# Substitutions in an antibody Fv against methylated-DNA--protein-cysteine methyltransferase

A tryptophan at the end of the last helix stood out in the binding site on methylated-DNA--protein-cysteine methyltransferase, a DNA repair protein. All structures and binding changes described here were computed predictions, not experimental observations.

Target: MRWTVLDSPIGEFSVGTDAEGVRAAHFGRVESGADEPADAAARRAVAELRAYFAGELTGFTVPVSAPGGSEFERAVWREMTRIPYGETLTYGEVARLVGDPGAARAVGVACNRNPIPVLVPCHRIVGAGGKLVGFGGGLPRKVKLLELEAGVALRHAWS

Starting Fv: VH: QVQLVQSGAEVKKPGSSVKVSCKASGGTLGTYFYHWVRQAPGQGLEYLGYIILNTGRTNYNEKFKGRVTITADKSTSTAYMELSSLRSEDTAVYYCARGNGDQYYDSGFYWGQGTMVTVSS VL: DVVMTQSPLSLPVTLGQPASISCRSSQSPPYSIGGRYNYWFQQRPGQSPRRLIYKIPNLASGVPDRFSGSGSGTDFTLKISRVEAEDVGVYYCMQVHGSQVTFGQGTKLEIK

A model of the two together, with the target as the first chain:
């Protein structure tokens, strides 16, 4: 797995790729192993992430696969990818969508265990009334991601 | 085709509240932004904030935070703006405007007729 | 906070002559230098505002092509190639910056 670092409005952001696509992402710098060859997945992931942070891309097309996690966690991560750009769901709403309406707290735990933040959009899950209750990369980063997406949506709303 | 019809003019005393409605006619259910903009007599446009009809998500101009509340009724396609602790400088025409929240199709941009709110003792 | 400054604030124009209105914002929108954050509105006397230009240079439906918008980032312009009597009114620039919406002070266009 190759790590690539890019600058972003949320600080340095690292993406881990292999020949099949994106496998991990991390808030902050992750040093790549020396002499790993550049691959098409890394170039594509970086290009899409740069476009996303510029407000130019609203959906990732690079393959994204998070190996591991429980059956419940994988179900939550799949529902995250279905939340449209610029929209949010509550932890309770996601719990209902995965077939376990009482599991809002467990959805929060699954959010914190998301191995590929941003590309798997855990930032789009919020508390009731839009309250921000937690985020694996810290609430300031969650605010910035939500503001980026809301600003793009707001520009379209004035169009 | 689409019309935004706002509630009628209001005369209010300082310290009270006003709630203005904005109903879309001929519209369909969807994701829409409802914006609120005001204009004091002889003055320019001032943004108050928005609501997304489908989700209830709001954002307010910081100048009005704590005094403005924007709500919506999705079943009637109606947005509401409530301004509390009214002062004489809140005397203005209050406009709603509806923008498209759907990035797949541009459904146009529409303004309500405006609602005059007069704050006087 | 973003501050939008229009120039001029009053614009007397002879019928059939061109007009130009400038707008400057105090901050560039992040990550993009397009006209896509910048908008122009017209308000005729006694009427609600009307969208003229969205995400510069796009002309709103029903707006005559004698109107045009140009520029990007912090500096953008509305031009009218030939002013007609129906163009009397106040013109507002607007920028969407993140989740903030900010209007300029307005430019009153009058026929000399």
């Amino acid at each position: 797995m190759r790590w690539t670092v890019l600058d972003s409005p949320i600080g340095e952001f690292s993406v881990g790729t292999d020949a099949e696509g994106v496998r991990a992402a991390h808030f902050g710098r992750v040093e790549s192993g020396a002499d790993e060859p550049a691959d098409a997945a890394a170039r594509r992931a970086v290009a899409e992430l740069r476009a996303y942070f510029a407000g130019e891309l609203t959906g990732f097309t690079v393959p994204v696969s998070a190996p591991g996690g429980s059956e419940f966690e994988r179900a939550v991560w799949r529902e995250m990818t279905r939340i449209p750009y610029g929209e949010t769901l509550t932890y309770g709403e996601v719990a209902r969508l995965v077939g376990d309406p009482g599991a809002a707290r467990a959805v929060g735990v699954a959010c914190n265990r998301n191995p590929i933040p941003v590309l798997v959009p855990c930032h789009r899950i919020v508390g009731a009334g839009g309250k921000l209750v937690g985020f694996g990369g810290g609430l300031p980063r969650k605010v910035k991601l939500l503001e980026l997406e809301a600003g793009v949506a707001l520009r379209h709303a004035w169009s | 085709q689409v019309q935004l019809v706002q509630s009628g003019a209001e005369v209010k005393k300082p310290g009270s509240s006003v709630k203005v409605s904005c109903k879309a006619s001929g519209g369909t259910l969807g994701t829409y932004f409802y914006h609120w903009v005001r204009q004091a007599p002889g003055q320019g446009l001032e943004y108050l904030g928005y609501i997304i009809l489908n989700t209830g998500r709001t954002n307010y101009n910081e100048k009005f935070k704590g005094r403005v509340t924007i709500t919506a009724d999705k079943s009637t396609s109606t947005a509401y703006m409530e301004l509390s602790s009214l002062r004489s400088e809140d005397t203005a025409v209050y406009y709603c405007a509806r923008g498209n929240g759907d990035q797949y199709y541009d459904s146009g941009f529409y303004w309500g007729q405006g609602t005059m709110v007069t704050v006087s003792s | 906070d973003v501050v939008m400054t229009q120039s001029p604030l009053s614009l007397p124009v002879t019928l059939g002559q061109p007009a130009s209105i400038s707008c400057r914002s105090s901050q560039s929108p992040p990550y993009s230098i397009g006209g896509r954050y910048n908008y122009w509105f017209q308000q005729r006397p006694g009427q609600s505002p009307r969208r003229l230009i969205y995400k510069i240079p796009n002309l709103a439906s029903g707006v005559p092509d004698r109107f045009s918008g140009s520029g990007s980032g912090t500096d953008f312009t509305l031009k009218i190639s030939r002013v007609e009597a129906e163009d009397v009114g106040v013109y507002y620039c607007m920028q969407v910056h993140g989740s903030q919406v900010t209007f300029g002070q307005g430019t009153k266009l009058e026929i000399k």

Numbering is sequential along each chain. Binder residues are marked HC (heavy chain) or LC (light chain), and unmarked numbered residues belong to the target. Initially, Trp158 sat in a largely aromatic pocket between the two chains, while the binder's loops covered Ala153 through Ala157.

## HC p.Phe33Tyr

HC Phe33, in CDR-H1, rested against Ala153, Leu154 and Ala157. Tyrosine was predicted to bind better, and this variant became the running best. The ring kept the same partners, so its contacts did not explain the gain. Elsewhere, HC Gln103 reached Thr58 and LC Ile33 met Glu56.

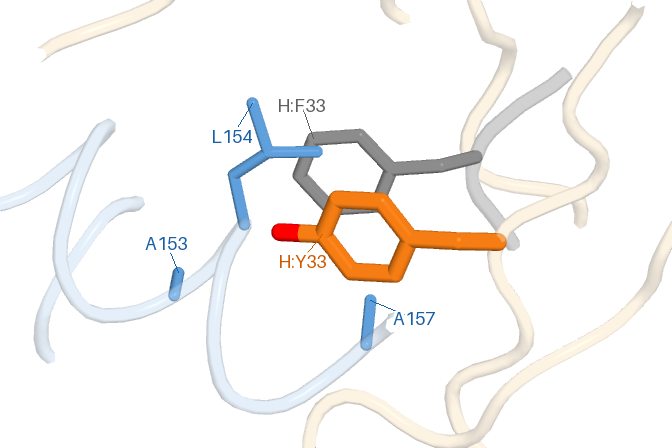
HC p.Phe33Tyr beside Ala153, Leu154 and Ala157, with the old side chain gray, the new one orange and target residues blue. Here and below, any dashes link polar atoms that lie close in one sampled model; the discussion ignores those that don't recur across predictions.

## LC p.Val101Phe

LC Val101, in CDR-L3, touched Leu154 and Trp158. With phenylalanine, the variant ranked far lower than the running best and was dropped. No reliable pose emerged, but the ring probably crowded the tryptophan pocket.

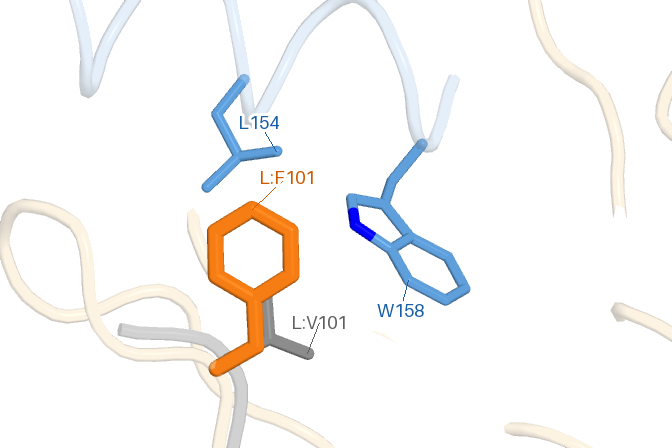
LC p.Val101Phe, overlaid on the earlier pose, with Leu154 and Trp158.

## HC p.Arg57His/LC p.Ile33Val

HC Arg57 (CDR-H2) hydrogen-bonded to Thr88, and LC Ile33 (CDR-L1) lay against Glu56. The variant ranked about level with the running best and was not kept. Neither new residue held a persistent contact, suggesting that the old contacts contributed little.

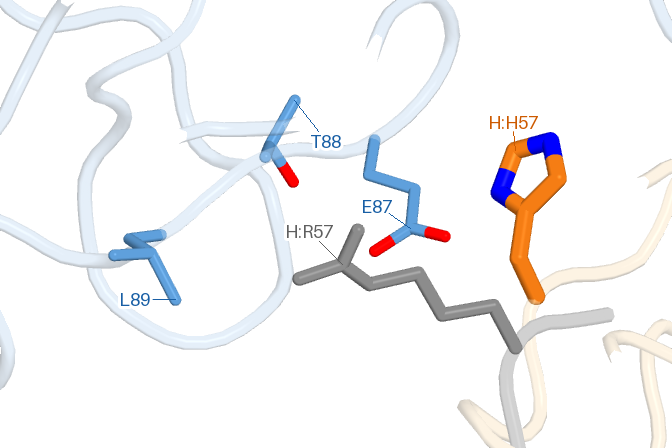
HC p.Arg57His with Glu87, Thr88 and Leu89.

## LC p.Tyr31Ile/p.Tyr54Phe

LC Tyr31 (CDR-L1) leaned on Pro9, and the framework's LC Tyr54 on Ser159. Replacing both was predicted to weaken binding, so the tyrosines stayed. The variant could not be placed with confidence. Losing ring packing against proline may have mattered, although neither substitution was tested alone.

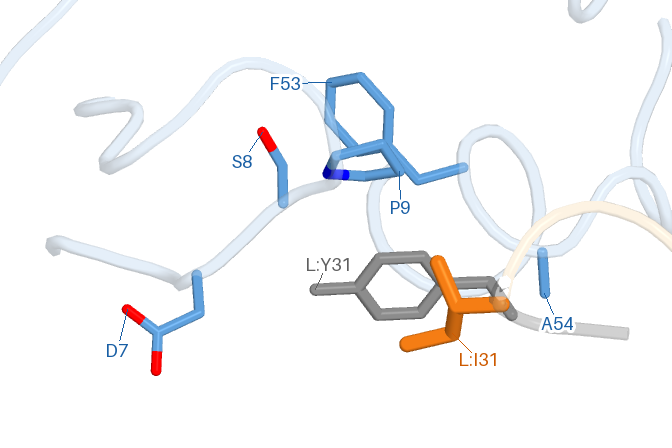
LC p.Tyr31Ile with Pro9, Phe53 and Ala54.

## HC p.Arg57Lys/LC p.Ile33Val

HC Arg57 and LC Ile33 still contacted Thr88 and Glu56, respectively. Lysine with valine ranked higher, giving a new running best. The valine touched Ala54 and Glu56, while the lysine found no lasting partner. Comparison with the histidine variant favored lysine in this pairing, though no lysine contact showed why.

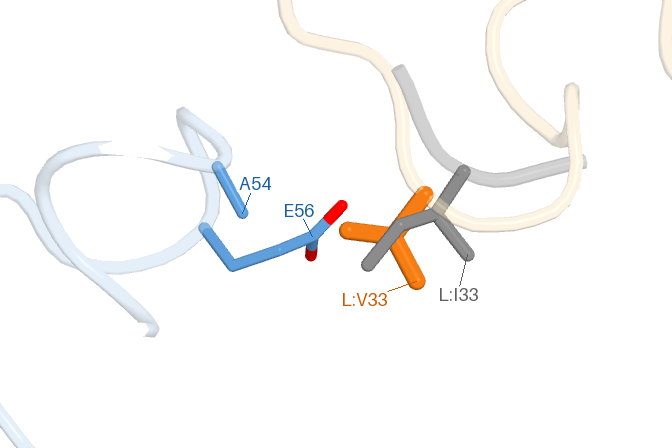
LC p.Ile33Val with Ala54 and Glu56.

## HC p.Tyr33Asn/p.Tyr104Thr

HC Tyr33 covered Ala153, Leu154 and Ala157, whereas HC Tyr104 (CDR-H3) had no consistent contact. By the model, the variant was far less likely to bind, and it was discarded. Its pose was uncertain. Small, polar asparagine probably suited that nonpolar patch poorly, but the threonine could also have disturbed CDR-H3.

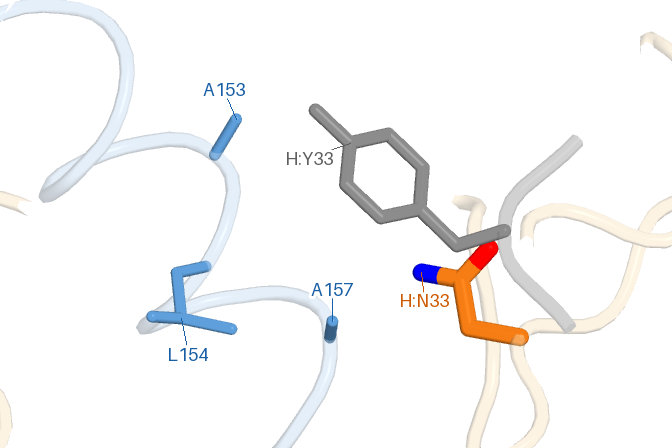
HC p.Tyr33Asn with Ala153, Leu154 and Ala157.

## HC p.Gln103Glu/LC p.Ser99Gly

HC Gln103 (CDR-H3) hydrogen-bonded to Thr58 and held His156 through packing and a backbone hydrogen bond. LC Ser99 (CDR-L3) grazed Leu154. Together the substitutions were predicted to stabilize the complex, and both were carried forward.

The glutamate formed a salt bridge with Arg155 and stayed against His156, while the glycine skimmed the helix from Glu147 to Leu154. The pose shifted: HC His35 bonded to the Ala157 backbone, HC Val37 replaced HC Trp111 against Trp158, and HC Tyr33 left Ala153 and Leu154. Charge pairing, a closer fit at the glycine, or both may have helped.

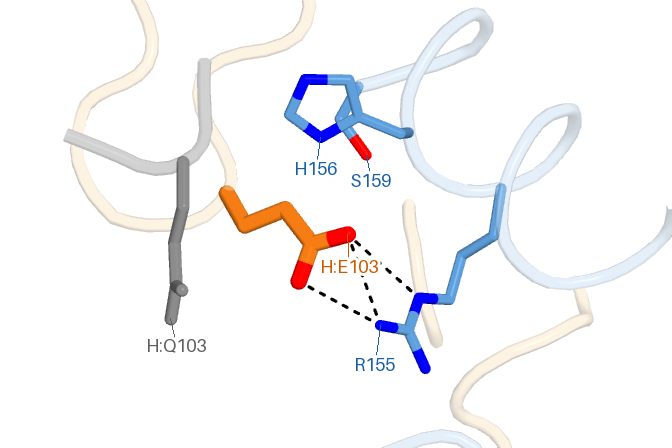
HC p.Gln103Glu with Arg155, His156 and Ser159, the old binder overlaid on the new pose.

## LC p.Tyr37Arg

LC Tyr37 (CDR-L1) lay against Gly151 and Arg155, hydrogen-bonding to the latter. Arginine was predicted to bind worse and was not adopted. It only brushed Arg155, plausibly because the like charges repelled and the ring's flat packing surface was gone.

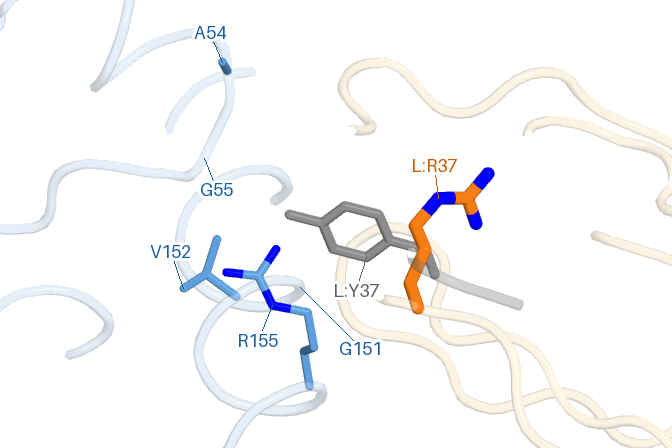
LC p.Tyr37Arg with Gly151, Val152 and Arg155.

## HC p.Phe109Leu/LC p.Tyr37Asp

HC Phe109 (CDR-H3) lined the Trp158 pocket, and LC Tyr37 engaged Gly151 and Arg155. This variant ranked lower, leaving the running best unchanged. The aspartate made a salt bridge with Arg155 and the leucine still touched Trp158, but HC His35 lost Ala157. The added charge pair apparently could not offset the loss of the rings.

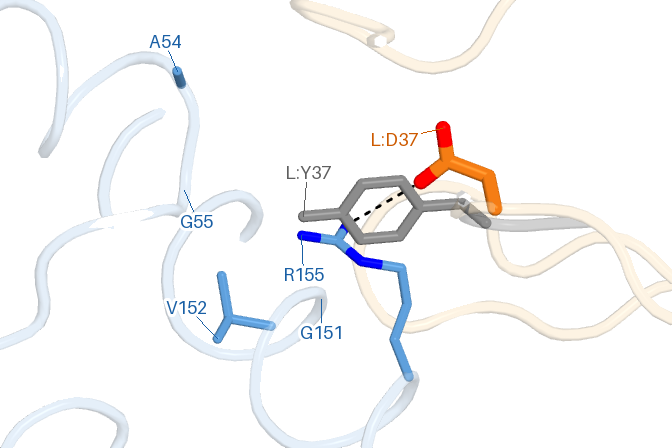
LC p.Tyr37Asp with Gly151, Val152 and Arg155.

## LC p.Arg36Gly

LC Arg36 (CDR-L1) bonded to the Ala54 backbone, formed a salt bridge with Glu56 and sat near Arg155. Glycine was predicted to strengthen binding and joined the running best. It made only glancing contact with Arg155, while HC Glu103 gained a hydrogen bond to the His156 backbone. Relief of repulsion between the arginines likely outweighed the lost bonds.

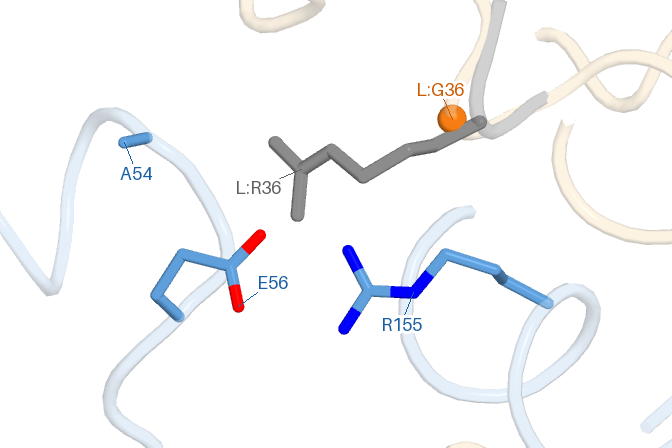
LC p.Arg36Gly with Ala54, Glu56 and Arg155.

## HC p.Gly101Val/LC p.Pro30Tyr

The backbone of HC Gly101 (CDR-H3) hydrogen-bonded to His156, and LC Pro30 (CDR-L1) just reached Pro9. The pair was predicted to destabilize the complex greatly and was rejected. The tyrosine contacted Pro9 and bonded to its backbone. The valine touched His156 without the hydrogen bond, and HC Glu103 lost its bonds to Arg155 and His156, a likely source of the penalty.

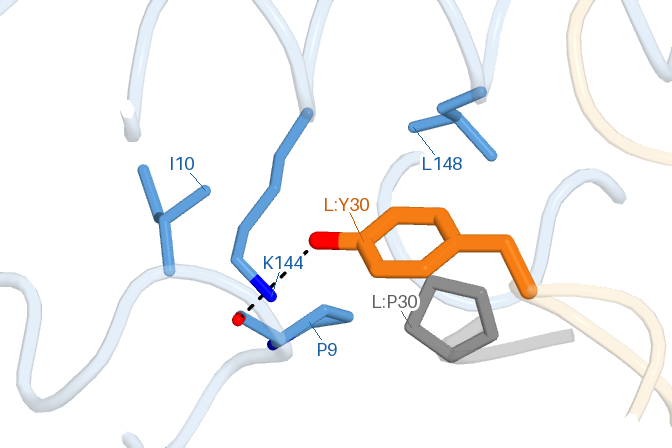
LC p.Pro30Tyr with Pro9, Ile10, Lys144 and Leu148.

## HC p.Tyr33Phe

HC Tyr33 now rested on His156 and Ala157. Returning to phenylalanine made the design less likely to bind, by the model, so tyrosine remained. Ring contacts were unchanged, but HC Glu103 lost its salt bridge and hydrogen bond. The hydroxyl may have helped indirectly, by positioning CDR-H3.

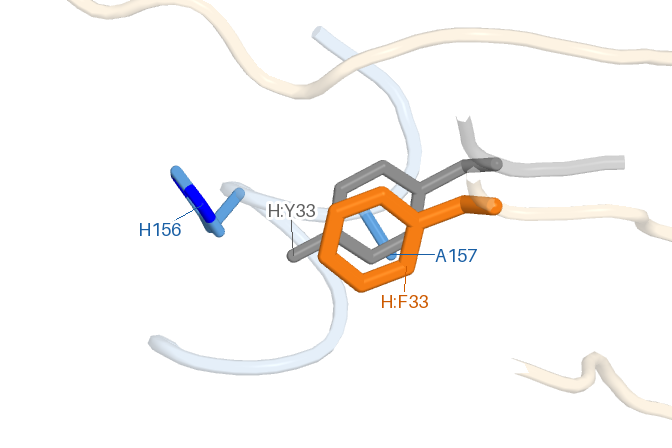
HC p.Tyr33Phe with His156 and Ala157.

## HC p.Lys57His/p.Phe109Asn

By now HC Lys57 formed a salt bridge with Glu87, while HC Phe109 flanked Trp158. The variant was predicted to bind far worse and was set aside. The histidine bonded to Thr88 but lacked the salt bridge, the asparagine touched Trp158, and HC His35 and HC Tyr50 lost Ala157. A polar amide in the pocket was probably costly, though the two effects were not separated.

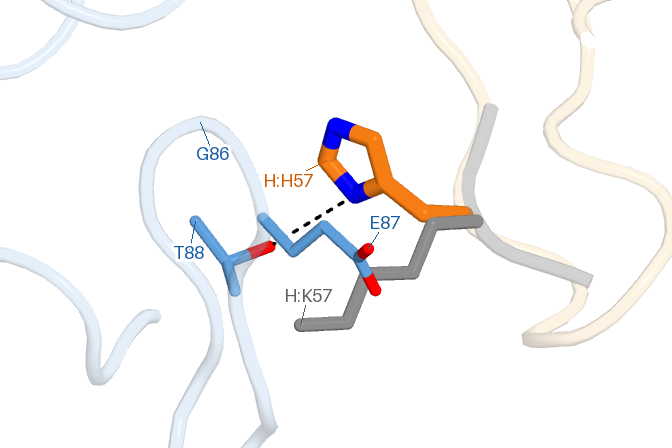
HC p.Lys57His with Gly86, Glu87 and Thr88, the old binder overlaid on the new pose.

## LC p.Gln100Leu

LC Gln100 (CDR-L3) lightly touched Leu154. Leucine left predicted binding essentially unchanged and was not retained. Its contact was equally faint, so the extra hydrophobic surface presumably went unused.

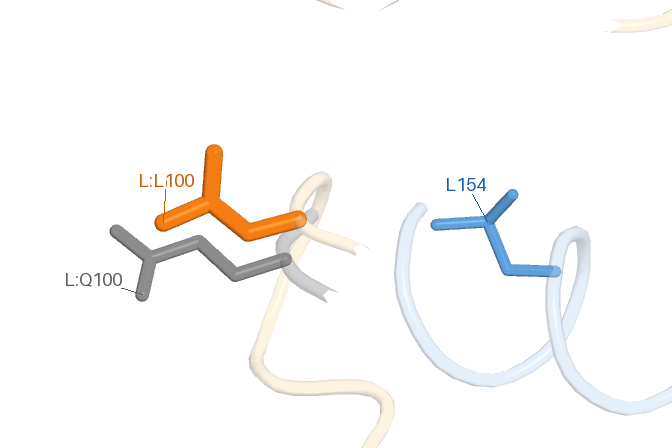
LC p.Gln100Leu with Leu154.

## HC p.Gly101Tyr

HC Gly101 held His156 through its backbone. Tyrosine ranked lower, and glycine stayed. The new residue hydrogen-bonded to His156 and lay against it and Ser159, yet HC Glu103 lost its bonds to Arg155 and His156. As in the valine variant, added bulk seemed to displace the glutamate.

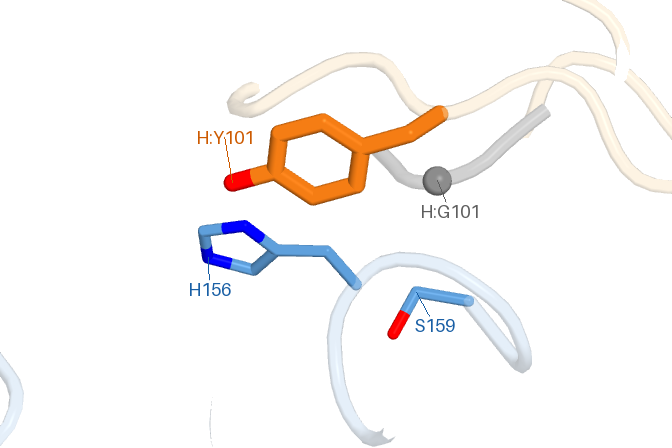
HC p.Gly101Tyr with His156 and Ser159.

## LC p.Val101Thr

LC Val101 still contacted Leu154 and Trp158. The similarly sized threonine was predicted to weaken binding and was not kept. It hydrogen-bonded to Trp158 but lost Leu154, suggesting that nonpolar packing was worth more here.

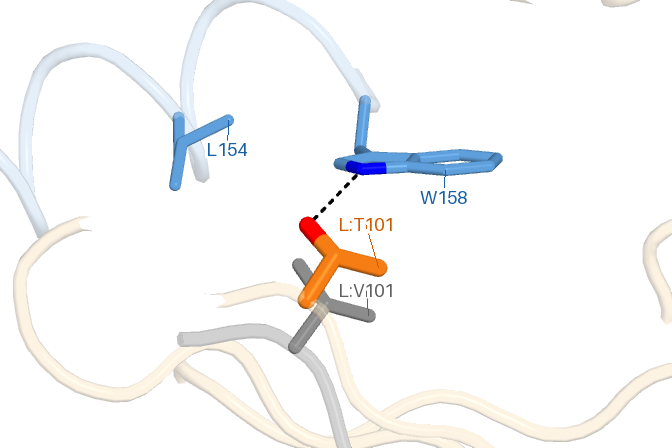
LC p.Val101Thr with Leu154 and Trp158.

## HC p.Phe33Tyr/p.Arg57Lys/p.Gln103Glu and LC p.Ile33Val/p.Arg36Gly/p.Ser99Gly

The overall best design carried these substitutions and ranked far higher than the start. Its interface was predicted with moderate confidence.

Final Fv: VH: QVQLVQSGAEVKKPGSSVKVSCKASGGTLGTYYYHWVRQAPGQGLEYLGYIILNTGKTNYNEKFKGRVTITADKSTSTAYMELSSLRSEDTAVYYCARGNGDEYYDSGFYWGQGTMVTVSS VL: DVVMTQSPLSLPVTLGQPASISCRSSQSPPYSVGGGYNYWFQQRPGQSPRRLIYKIPNLASGVPDRFSGSGSGTDFTLKISRVEAEDVGVYYCMQVHGGQVTFGQGTKLEIK

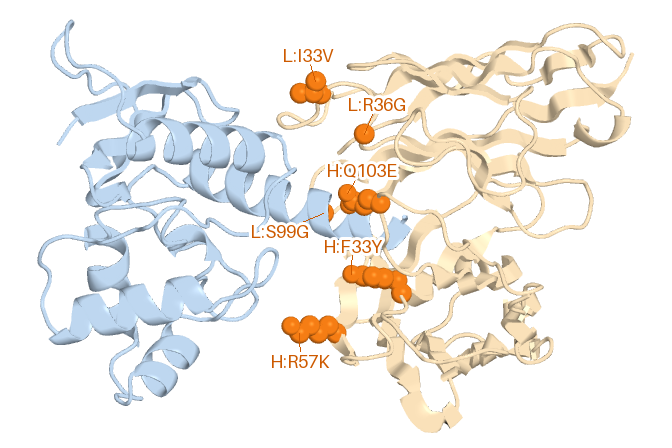
The final complex, with the target pale blue, the binder pale orange and side chains that differ from the start as orange spheres.

## What the predictions favored

The predictions favored a snug, largely nonpolar pocket for Trp158, built from HC His35, HC Val37, HC Tyr47 and HC Phe109 with LC Tyr39, LC Phe41, LC Met94 and LC Val101. At LC 101, valine outranked both a larger and a more polar residue. Variants replacing HC Phe109 also ranked lower, though each carried a second substitution.

Around Arg155 and His156, the preferred arrangement was acidic HC Glu103, room left by HC Gly101, and tyrosines at HC 33 and LC 37. At the edges, the best design placed HC Lys57 against Glu87 and LC Tyr31 against Pro9.

The predictions argued against positive charge at LC 36 or LC 37, bulk at HC 101, and trading established packing for a new hydrogen bond or salt bridge.